The starting design is an antibody Fv that sits against a head decoration protein from Sphingomonas, with its heavy chain supplying most of the interface.

Target: MALTPTPYGNNPFQPGVAQDVFIPDQLIADPRLILTHGQRTITGGAYYKRGTVLGRITASNKLTIATAAANDGSQTPVEILADDVDATAGDVNGGTYGGGEFNANAVILGAGITLAAARDALAANRIFLRTPVSAADPT

Starting design: VH: QVQLQQSGAELVKPGASVKLSCKASGYTFTDSFMNWVRQRPEQGLEWIGWIYPKDGITQYNEKFKGKATLTTDTSSSTAYMQLSRLTSEDSAVYFCARSYFNYPMDYWGQGTLVTVSA VL: DIVMTQSPATLSVTPGDRVSLSCRASQSIWNELHWYQQKSHESPRLLIKYATQLVSGIPSRFSGSGSGSDFTLSINSVEPEDVGVYYCQNTLQLPETFGAGTKLELK

Here is the predicted structure of the unmutated complex.
Amino acid sequence: MALTPTPYGNNPFQPGVAQDVFIPDQLIADPRLILTHGQRTITGGAYYKRGTVLGRITASNKLTIATAAANDGSQTPVEILADDVDATAGDVNGGTYGGGEFNANAVILGAGITLAAARDALAANRIFLRTPVSAADPT
Amino acid sequence: QVQLQQSGAELVKPGASVKLSCKASGYTFTDSFMNWVRQRPEQGLEWIGWIYPKDGITQYNEKFKGKATLTTDTSSSTAYMQLSRLTSEDSAVYFCARSYFNYPMDYWGQGTLVTVSA
Amino acid sequence: DIVMTQSPATLSVTPGDRVSLSCRASQSIWNELHWYQQKSHESPRLLIKYATQLVSGIPSRFSGSGSGSDFTLSINSVEPEDVGVYYCQNTLQLPETFGAGTKLELK
């Protein structure tokens, strides 16, 4: 039986990548439990890979990679980037995960952000970093 | 069909505590969040906090820290809110409401009236 | 805290009128704005999610518009059963906050 809930996510965004419950990078830990946002503005300056832990710049509400040294609000993890985005030439719109369970080993942390700090901050936004159980059968 | 059935009205004295219940049915209790919302007489809605039944993680509105404690019993699909050190300002209707992550609250209980009176 | 300001506080209308209820956030909340209706002696009922998405089972006379910090709930032909209080809600960041409500009444 398919375990893919489709009514969640942002209109008019496309949940297509999130609907692929067997993504090769294994970022999604529980494909039944996911919330996506389709139109976040990602700040320019870099190429960001899927799984990047993002912070929100308070003044502009734009997202960038969360780093411990930031003091504009983006030092606090809030969402996870859903797809690779090329923001090297300027701001771009991108999709994010705003809720769900994700593989702690597959996220990309910015400078100075520890996994423990990211886990705590993301949990406030209903984003839970888990260590996935291997595919081993309970027998 | 999703249903949230709340416990009955409470009449309590100042300084007491009360534990309200919200029994869920019609969905997988551990797959959603349970929110609690206060509505004082002739006033609007105030978000108290949520609990994630899957692992008991909570978030509270800072205004209600120390006042409200959220728990669940997953075996009975029931959420609880304990309100402590009650005063007359705590007299209100208290709702439980389900949400899927940050999705808005799509199903609400019928509300529980708490009256704090000497 | 993000403050949600609703106007007007009370709106008196005649059935068949087209009405608009305003909700303004103290800072941009993208589209993380939801509308609820609460009839007398009832629990709130979700009408619109994410500013514009009509919830299944809600009459099509209801619609939502806006983004950022200014949002509108519209009823294109008010019916007597629409009497009640309408709340907007922020879910962008904690604490989730509601507006004070707009009371819709007939006449």
């Amino acid at each position: 039986m398919a375990l893919t809930p489709t009514p969640y996510g942002n209109n008019p965004f496309q949940p297509g990548v999130a609907q692929d419950v067997f993504i090769p990078d294994q970022l999604i830990a529980d494909p039944r439990l996911i919330l996506t946002h389709g139109q976040r503005t990602i700040t320019g300056g870099a190429y960001y890979k899927r799984g990047t832990v993002l912070g929100r710049i308070t003044a502009s509400n734009k997202l960038t990679i969360a780093t411990a040294a930031a003091n504009d609000g983006s030092q606090t993890p809030v969402e996870i980037l859903a797809d690779d985005v090329d923001a090297t030439a300027g701001d771009v719109n991108g999709g994010t995960y705003g809720g769900g369970e994700f593989n702690a080993n597959a996220v990309i942390l910015g400078a100075g952000i520890t996994l423990a700090a990211a886990r705590d901050a993301l949990a406030a936004n209903r984003i839970f970093l888990r260590t996935p159980v291997s595919a081993a059968d309970p027998t | 069909q999703v249903q949230l059935q709340q416990s009955g009205a409470e009449l309590v004295k100042p300084g007491a505590s009360v534990k309200l219940s919200c029994k869920a049915s019609g969905y997988t209790f551990t797959d959603s969040f349970m929110n609690w919302v206060r509505q004082r007489p002739e006033q609007g809605l105030e978000w108290i906090g949520w609990i994630y039944p899957k692992d008991g993680i909570t978030q509270y509105n800072e205004k209600f820290k120390g006042k409200a404690t959220l728990t669940t019993d997953t075996s009975s699909s029931t959420a609880y809110m304990q309100l402590s050190r009650l005063t007359s300002e705590d007299s209100a209707v208290y709702f439980c409401a389900r949400s899927y992550f940050n999705y808005p609250m799509d199903y609400w209980g019928q509300g529980t009236l708490v009256t704090v009176s000497a | 805290d993000i403050v949600m300001t609703q106007s007007p506080a009370t709106l008196s209308v005649t059935p068949g009128d087209r009405v608009s209820l305003s909700c303004r956030a103290s800072q941009s909340i993208w589209n993380e704005l939801h509308w609820y209706q609460q009839k007398s002696h009832e629990s709130p009922r979700l009408l619109i999610k994410y500013a514009t998405q009509l919830v299944s089972g809600i009459p099509s006379r209801f619609s939502g518009s806006g983004s950022g910090s200014d949002f509108t709930l519209s009823i294109n032909s008010v019916e007597p059963e629409d009497v009640g209080v309408y709340y907007c809600q922020n879910t962008l960041q904690l604490p989730e906050t509601f507006g004070a409500g707009t009371k819709l009444e007939l006449k």

Every structure and binding verdict here is a computed prediction, not a measurement. Numbering is sequential along each chain. Binder residues are marked heavy or light, and all others are the target's.

The heavy loops cover Leu33, Leu35 and Phe128, with salt bridges to Asp30, Arg32, Glu101 and Arg130. The first light loop meets His37, Arg40 and Asn61, and both chains converge on Arg126. Each candidate is made from the template, the best design so far.

Heavy Phe33, Trp50 and Phe101 all rest against Arg126; the first also touches Phe128, and the last Leu33, Leu35, Gly99 and Gly100. Does a candidate with heavy F33E, W50E and F101R retain less predicted affinity than the template?

Yes, it retains less. Heavy Glu50 forms a salt bridge with Arg126, but heavy Glu33 leaves Phe128, and heavy Arg101 only hydrogen-bonds to the Arg32 backbone. The new charge pair probably cannot repay so much lost aromatic packing.

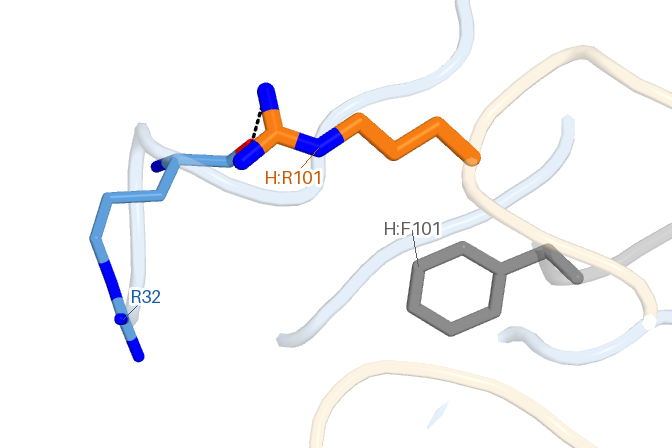
Heavy F101R near Arg32, with the old binder laid onto the new pose, the old side chain gray, the new orange and the target blue. In every panel, a dashed line is a polar contact in that particular model; the text goes by what most predictions agree on, which may be fewer bonds.

Heavy Tyr52 hydrogen-bonds to Glu101 and lies against Phe128, while heavy Ser99 hydrogen-bonds to Arg126. What verdict would you give heavy Y52S with S99R?

Unfavourable; predicted binding goes down. Heavy Ser52 makes no lasting contact, and heavy Arg99 brings positive charge beside Arg126. Lost packing and repulsion may both contribute.

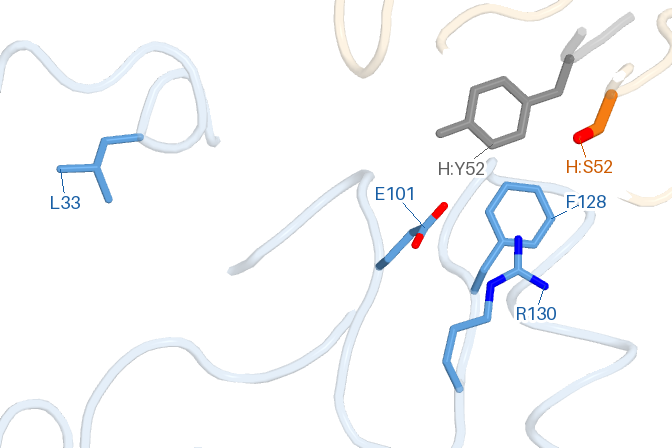
Heavy Y52S with Glu101 and Phe128.

Light Asn31 has no stable partner, unlike heavy Tyr52 at Glu101 and Phe128. Would you estimate that heavy Y52I with light N31D strengthens, weakens or preserves binding?

Weakens it greatly, by this estimate. Heavy Ile52 keeps Phe128 but loses the hydrogen bond, light Asp31 only grazes His37, and heavy Trp50 comes off Arg126. A branched side chain may fit poorly in place of the ring, though the contacts do not explain so large a drop.

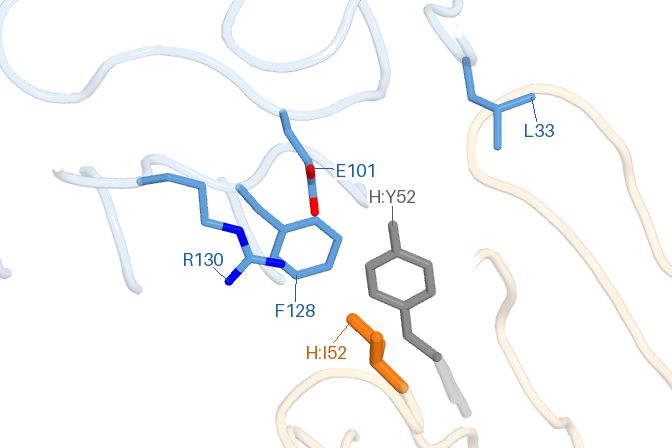
Heavy Y52I with Glu101 and Phe128.

Heavy Phe33 and Tyr52 share Phe128, and also meet Arg126 and Glu101 respectively. Would you expect better or worse binding after heavy F33P and Y52F?

Worse, the model suggests. Heavy Pro33 keeps only Arg126, heavy Phe52 keeps only Phe128, and heavy Phe101 slips off Leu35 and Gly99. Proline, which constrains the backbone, may disturb the neighbouring loops.

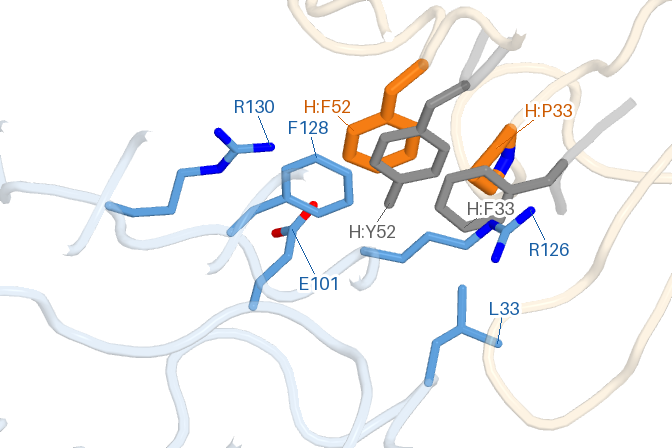
Heavy F33P and Y52F with Glu101, Arg126 and Phe128.

Heavy Phe101 covers the patch around Leu33 and Leu35, and light Leu92 touches Arg56. How do heavy F101L and light L92F affect recognition?

Predicted recognition looks essentially the same, and the template stays. Heavy Leu101 covers much the same patch and keeps its backbone hydrogen bond to Arg126, while light Phe92 still meets Arg56. The patch seems to accept either hydrophobic side chain.

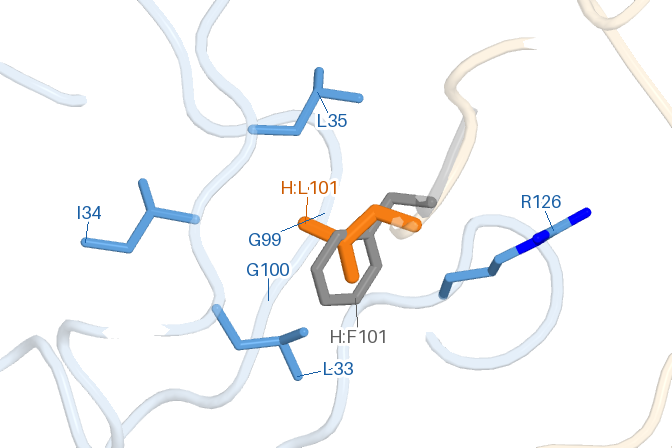
Heavy F101L with Leu33, Ile34, Leu35 and Arg126.

Heavy Tyr100 touches Leu33 and hydrogen-bonds to the backbone of Arg32 and Ile34; heavy Tyr52 holds Glu101 and Phe128. Is the candidate with heavy Y52N and Y100W expected to retain less affinity?

Yes, it is. Heavy Trp100 merely brushes Leu33 through Leu35, and heavy Asn52 keeps Phe128 without Glu101. The larger ring probably cannot reproduce tyrosine's hydrogen-bond geometry, although either mutation could be responsible.

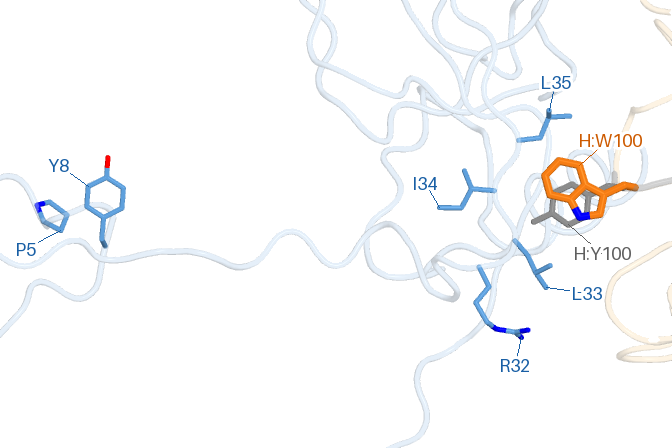
Heavy Y100W with Arg32, Leu33, Ile34 and Leu35.

Light Tyr50 skims Leu35 and His37, while heavy Tyr52 bonds to Glu101. What is your verdict on removing both hydroxyls with heavy Y52F and light Y50F?

Neutral; computed binding is flat, and neither is kept. Heavy Phe52 still lies against Phe128, and light Phe50 has no settled contact. The hydrogen bond to Glu101 thus appears dispensable if the ring remains, which casts suspicion on proline in the earlier pairing.

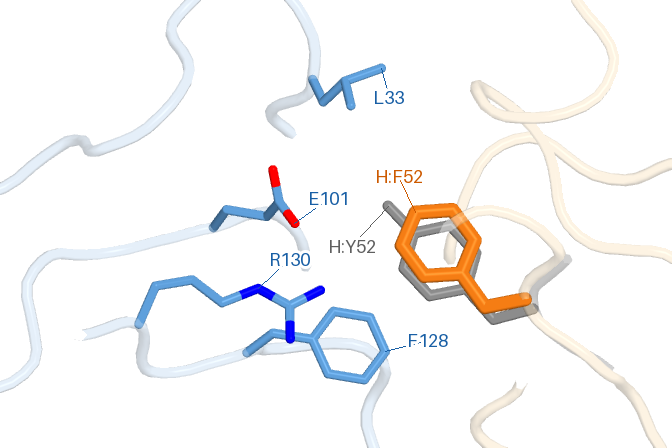
Heavy Y52F with Glu101 and Phe128.

Heavy Gln59 touches Ala124, and heavy Asn102 hydrogen-bonds to Arg126. By your best estimate, do heavy Q59W and N102D strengthen, weaken or preserve binding?

They strengthen it, by this prediction, and both enter the template. Heavy Trp59 rests on Ala124 and heavy Asp102 on Leu35, while heavy Phe101 gains Phe128. Heavy Ser99 and Tyr100 lose hydrogen bonds. A broad ring against the helix at Ala124 may outweigh those losses, but neither mutation is tested alone.

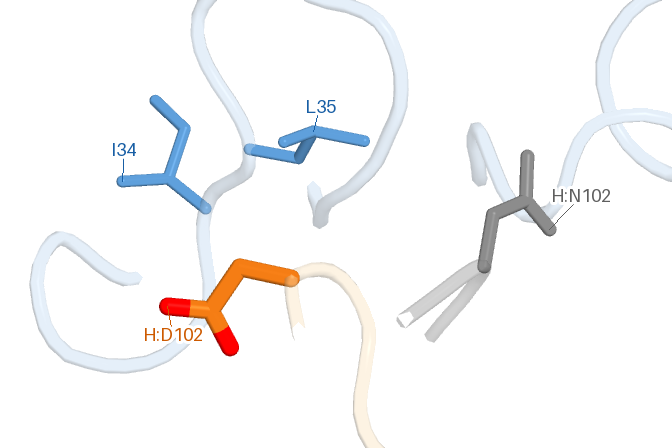
Heavy N102D with Ile34 and Leu35, the old binder laid onto the new pose.

Heavy Tyr52 contacts Glu101 and Phe128, heavy Asp102 touches Leu35, and light Trp30 spans Arg40, Arg56, Asn61 and Leu63. Would binding be better or worse after heavy Y52M and D102F with light W30Y?

Far worse, as modelled. Heavy Met52 keeps only Phe128. Heavy Phe102 spreads over the Leu33 patch, while heavy Phe101 loses Gly99. Light Tyr30 holds Arg40 and Asn61 but not the others. Losing the ring at heavy 52, or crowding neighbouring phenylalanines onto one patch, could be the cause.

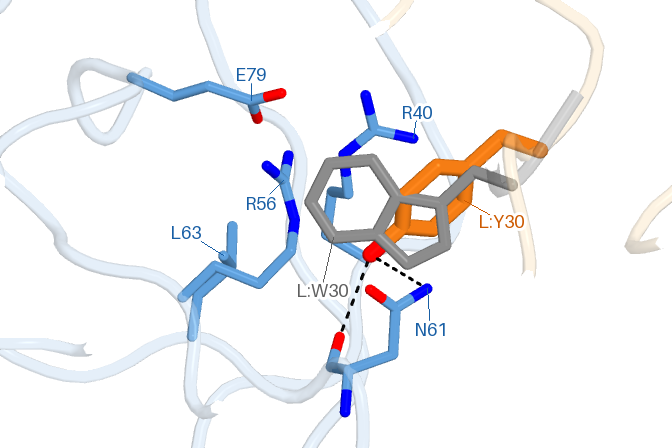
Light W30Y with Arg40, Arg56, Asn61 and Leu63.

Light Leu92 now only grazes Arg56 and Asn125, and heavy Tyr52 still meets Glu101 and Phe128. What happens to recognition with heavy Y52N and light L92R?

Predicted recognition suffers badly. Heavy Asn52 loses Glu101. Light Arg92 pairs with Glu79 but sits close to Arg40 and Arg56, so repulsion plausibly compounds the loss of the ring.

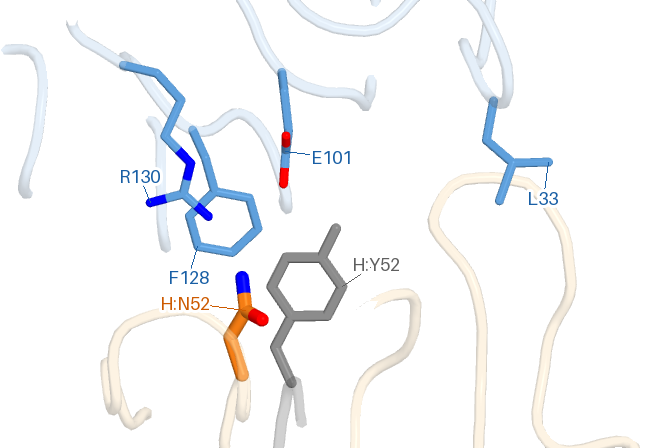
Heavy Y52N with Glu101 and Phe128.

Heavy Tyr103 has no persistent contact in this template, whereas light Trp30 covers Arg40, Arg56, Asn61 and Leu63. Does heavy Y103E with light W30Y leave less predicted affinity?

No, this candidate holds more and becomes the template. Heavy Glu103 reaches Leu35, and light Tyr30 lies against Gln39, Arg40 and Asn61, bonding to the Asn61 backbone. Heavy Ser99 and Tyr100 regain hydrogen bonds, so their loop may sit better. Light W30Y also appeared in a large loss, which now seems more likely due to its companions.

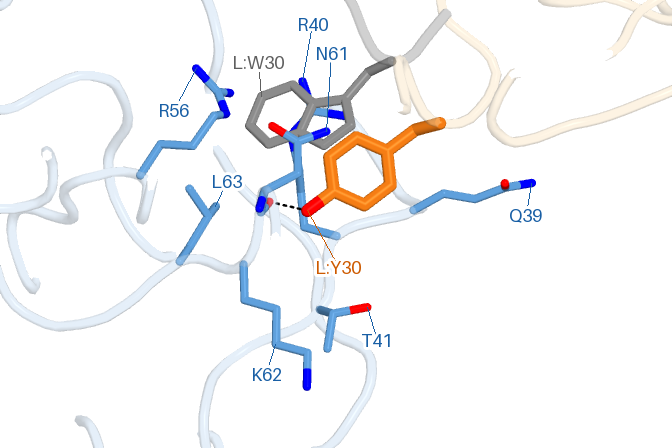
Light W30Y with Gln39, Arg40, Thr41 and Asn61.

Heavy Phe33 touches Arg126 and Phe128, light Gln27 scarcely reaches Asn61, and light Glu32 bonds to His37 and Arg40. How would you judge heavy F33L with light Q27Y and E32D?

Favourable; predicted binding goes up, and all three join the template. Light Tyr27 lies along Arg56, Thr58 and Asn61, hydrogen-bonding to Asn61 and the Thr58 backbone. Light Asp32 keeps the Arg40 salt bridge. Heavy Leu33 retains Arg126, while heavy Trp50 and Phe101 take up Phe128. The tyrosine's added surface is a plausible source of the gain, though it is not isolated.

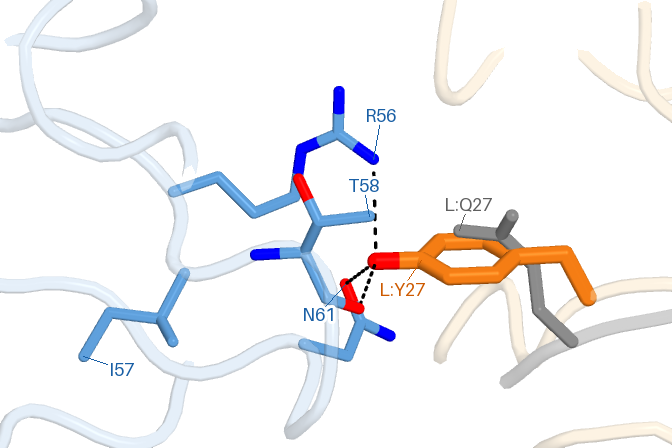
Light Q27Y with Arg56, Thr58 and Asn61.

Light Asp32 and Glu96 form salt bridges with Arg40 and Arg126 respectively. Do you estimate that light D32N and E96S strengthen, weaken or preserve binding?

They weaken it sharply, by this estimate. Light Asn32 hardly reaches His37 or Arg40, and light Ser96 has no stable partner. New hydrogen bonds elsewhere apparently cannot replace negative charge beside these arginines.

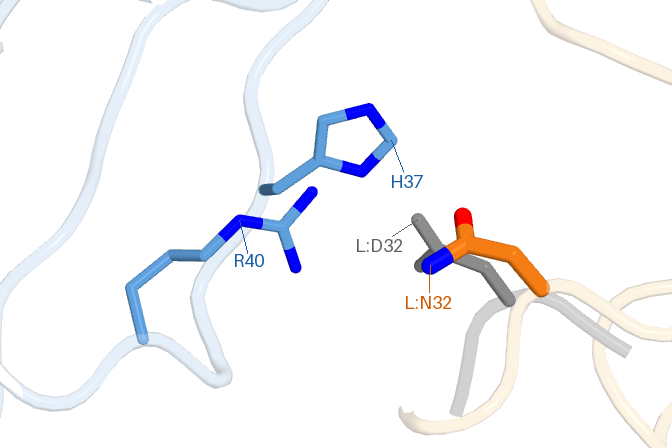
Light D32N with His37 and Arg40.

Heavy Asp55 pairs with Arg130, heavy Tyr100 grips Arg32 through Ile34, and the backbone of light Ser28 bonds to Asn61. Is binding better or worse after heavy D55V and Y100Q with light S28G?

Worse, according to the prediction. Light Gly28 keeps the backbone bond, but heavy Val55 and Gln100 both lose hold of the target, and heavy Asp102 and Glu103 shed contacts too. The heavy mutations are therefore the likelier causes.

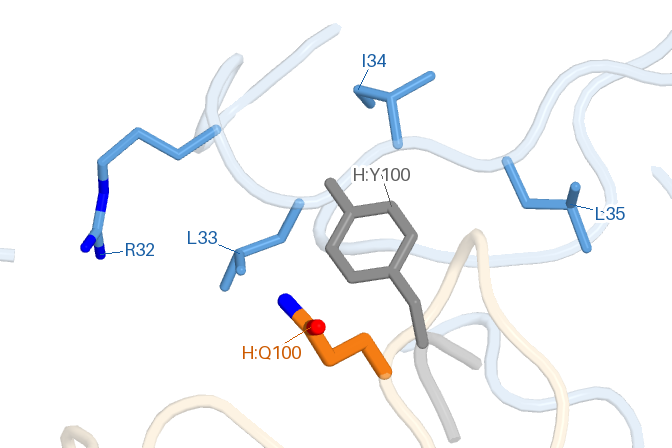
Heavy Y100Q with Arg32, Leu33, Ile34 and Leu35.

The best design overall carries heavy F33L, Q59W, N102D and Y103E with light Q27Y, W30Y and E32D. It is predicted to bind far better than the start, and its interface is modelled with confidence.

Final design: VH: QVQLQQSGAELVKPGASVKLSCKASGYTFTDSLMNWVRQRPEQGLEWIGWIYPKDGITWYNEKFKGKATLTTDTSSSTAYMQLSRLTSEDSAVYFCARSYFDEPMDYWGQGTLVTVSA VL: DIVMTQSPATLSVTPGDRVSLSCRASYSIYNDLHWYQQKSHESPRLLIKYATQLVSGIPSRFSGSGSGSDFTLSINSVEPEDVGVYYCQNTLQLPETFGAGTKLELK

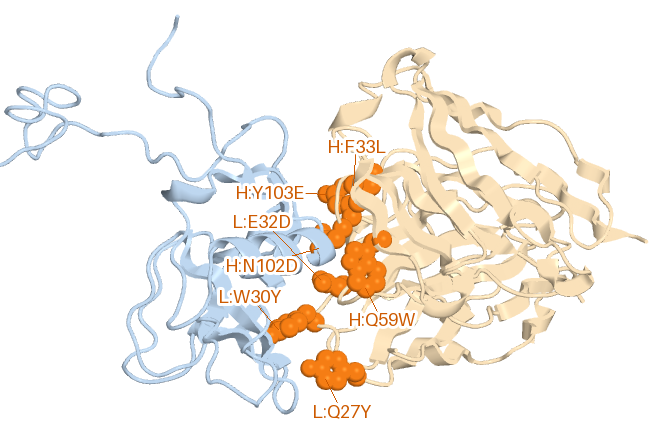
The final complex, with the target pale blue, the binder pale orange and the side chains that differ from the start as orange spheres.

Against this target, the predictions favour acids facing its arginines: light 32 at Arg40, light 96 at Arg126, heavy 31 at Arg32 and heavy 55 at Arg130. They favour an aromatic ring at heavy 52 against Phe128, tyrosine at heavy 100 along the backbone of Arg32 and Ile34, and phenylalanine or leucine at heavy 101. The gains, all made in combination, come with tryptophan at heavy 59, acids at heavy 102 and 103, and tyrosines at light 27 and 30 around Asn61.

The predictions argue against placing arginine beside the target's arginines, neutralising the light chain's salt bridges, putting proline at heavy 33, or trading the rings at heavy 50, 52, 100 and 101 for small polar or charged side chains.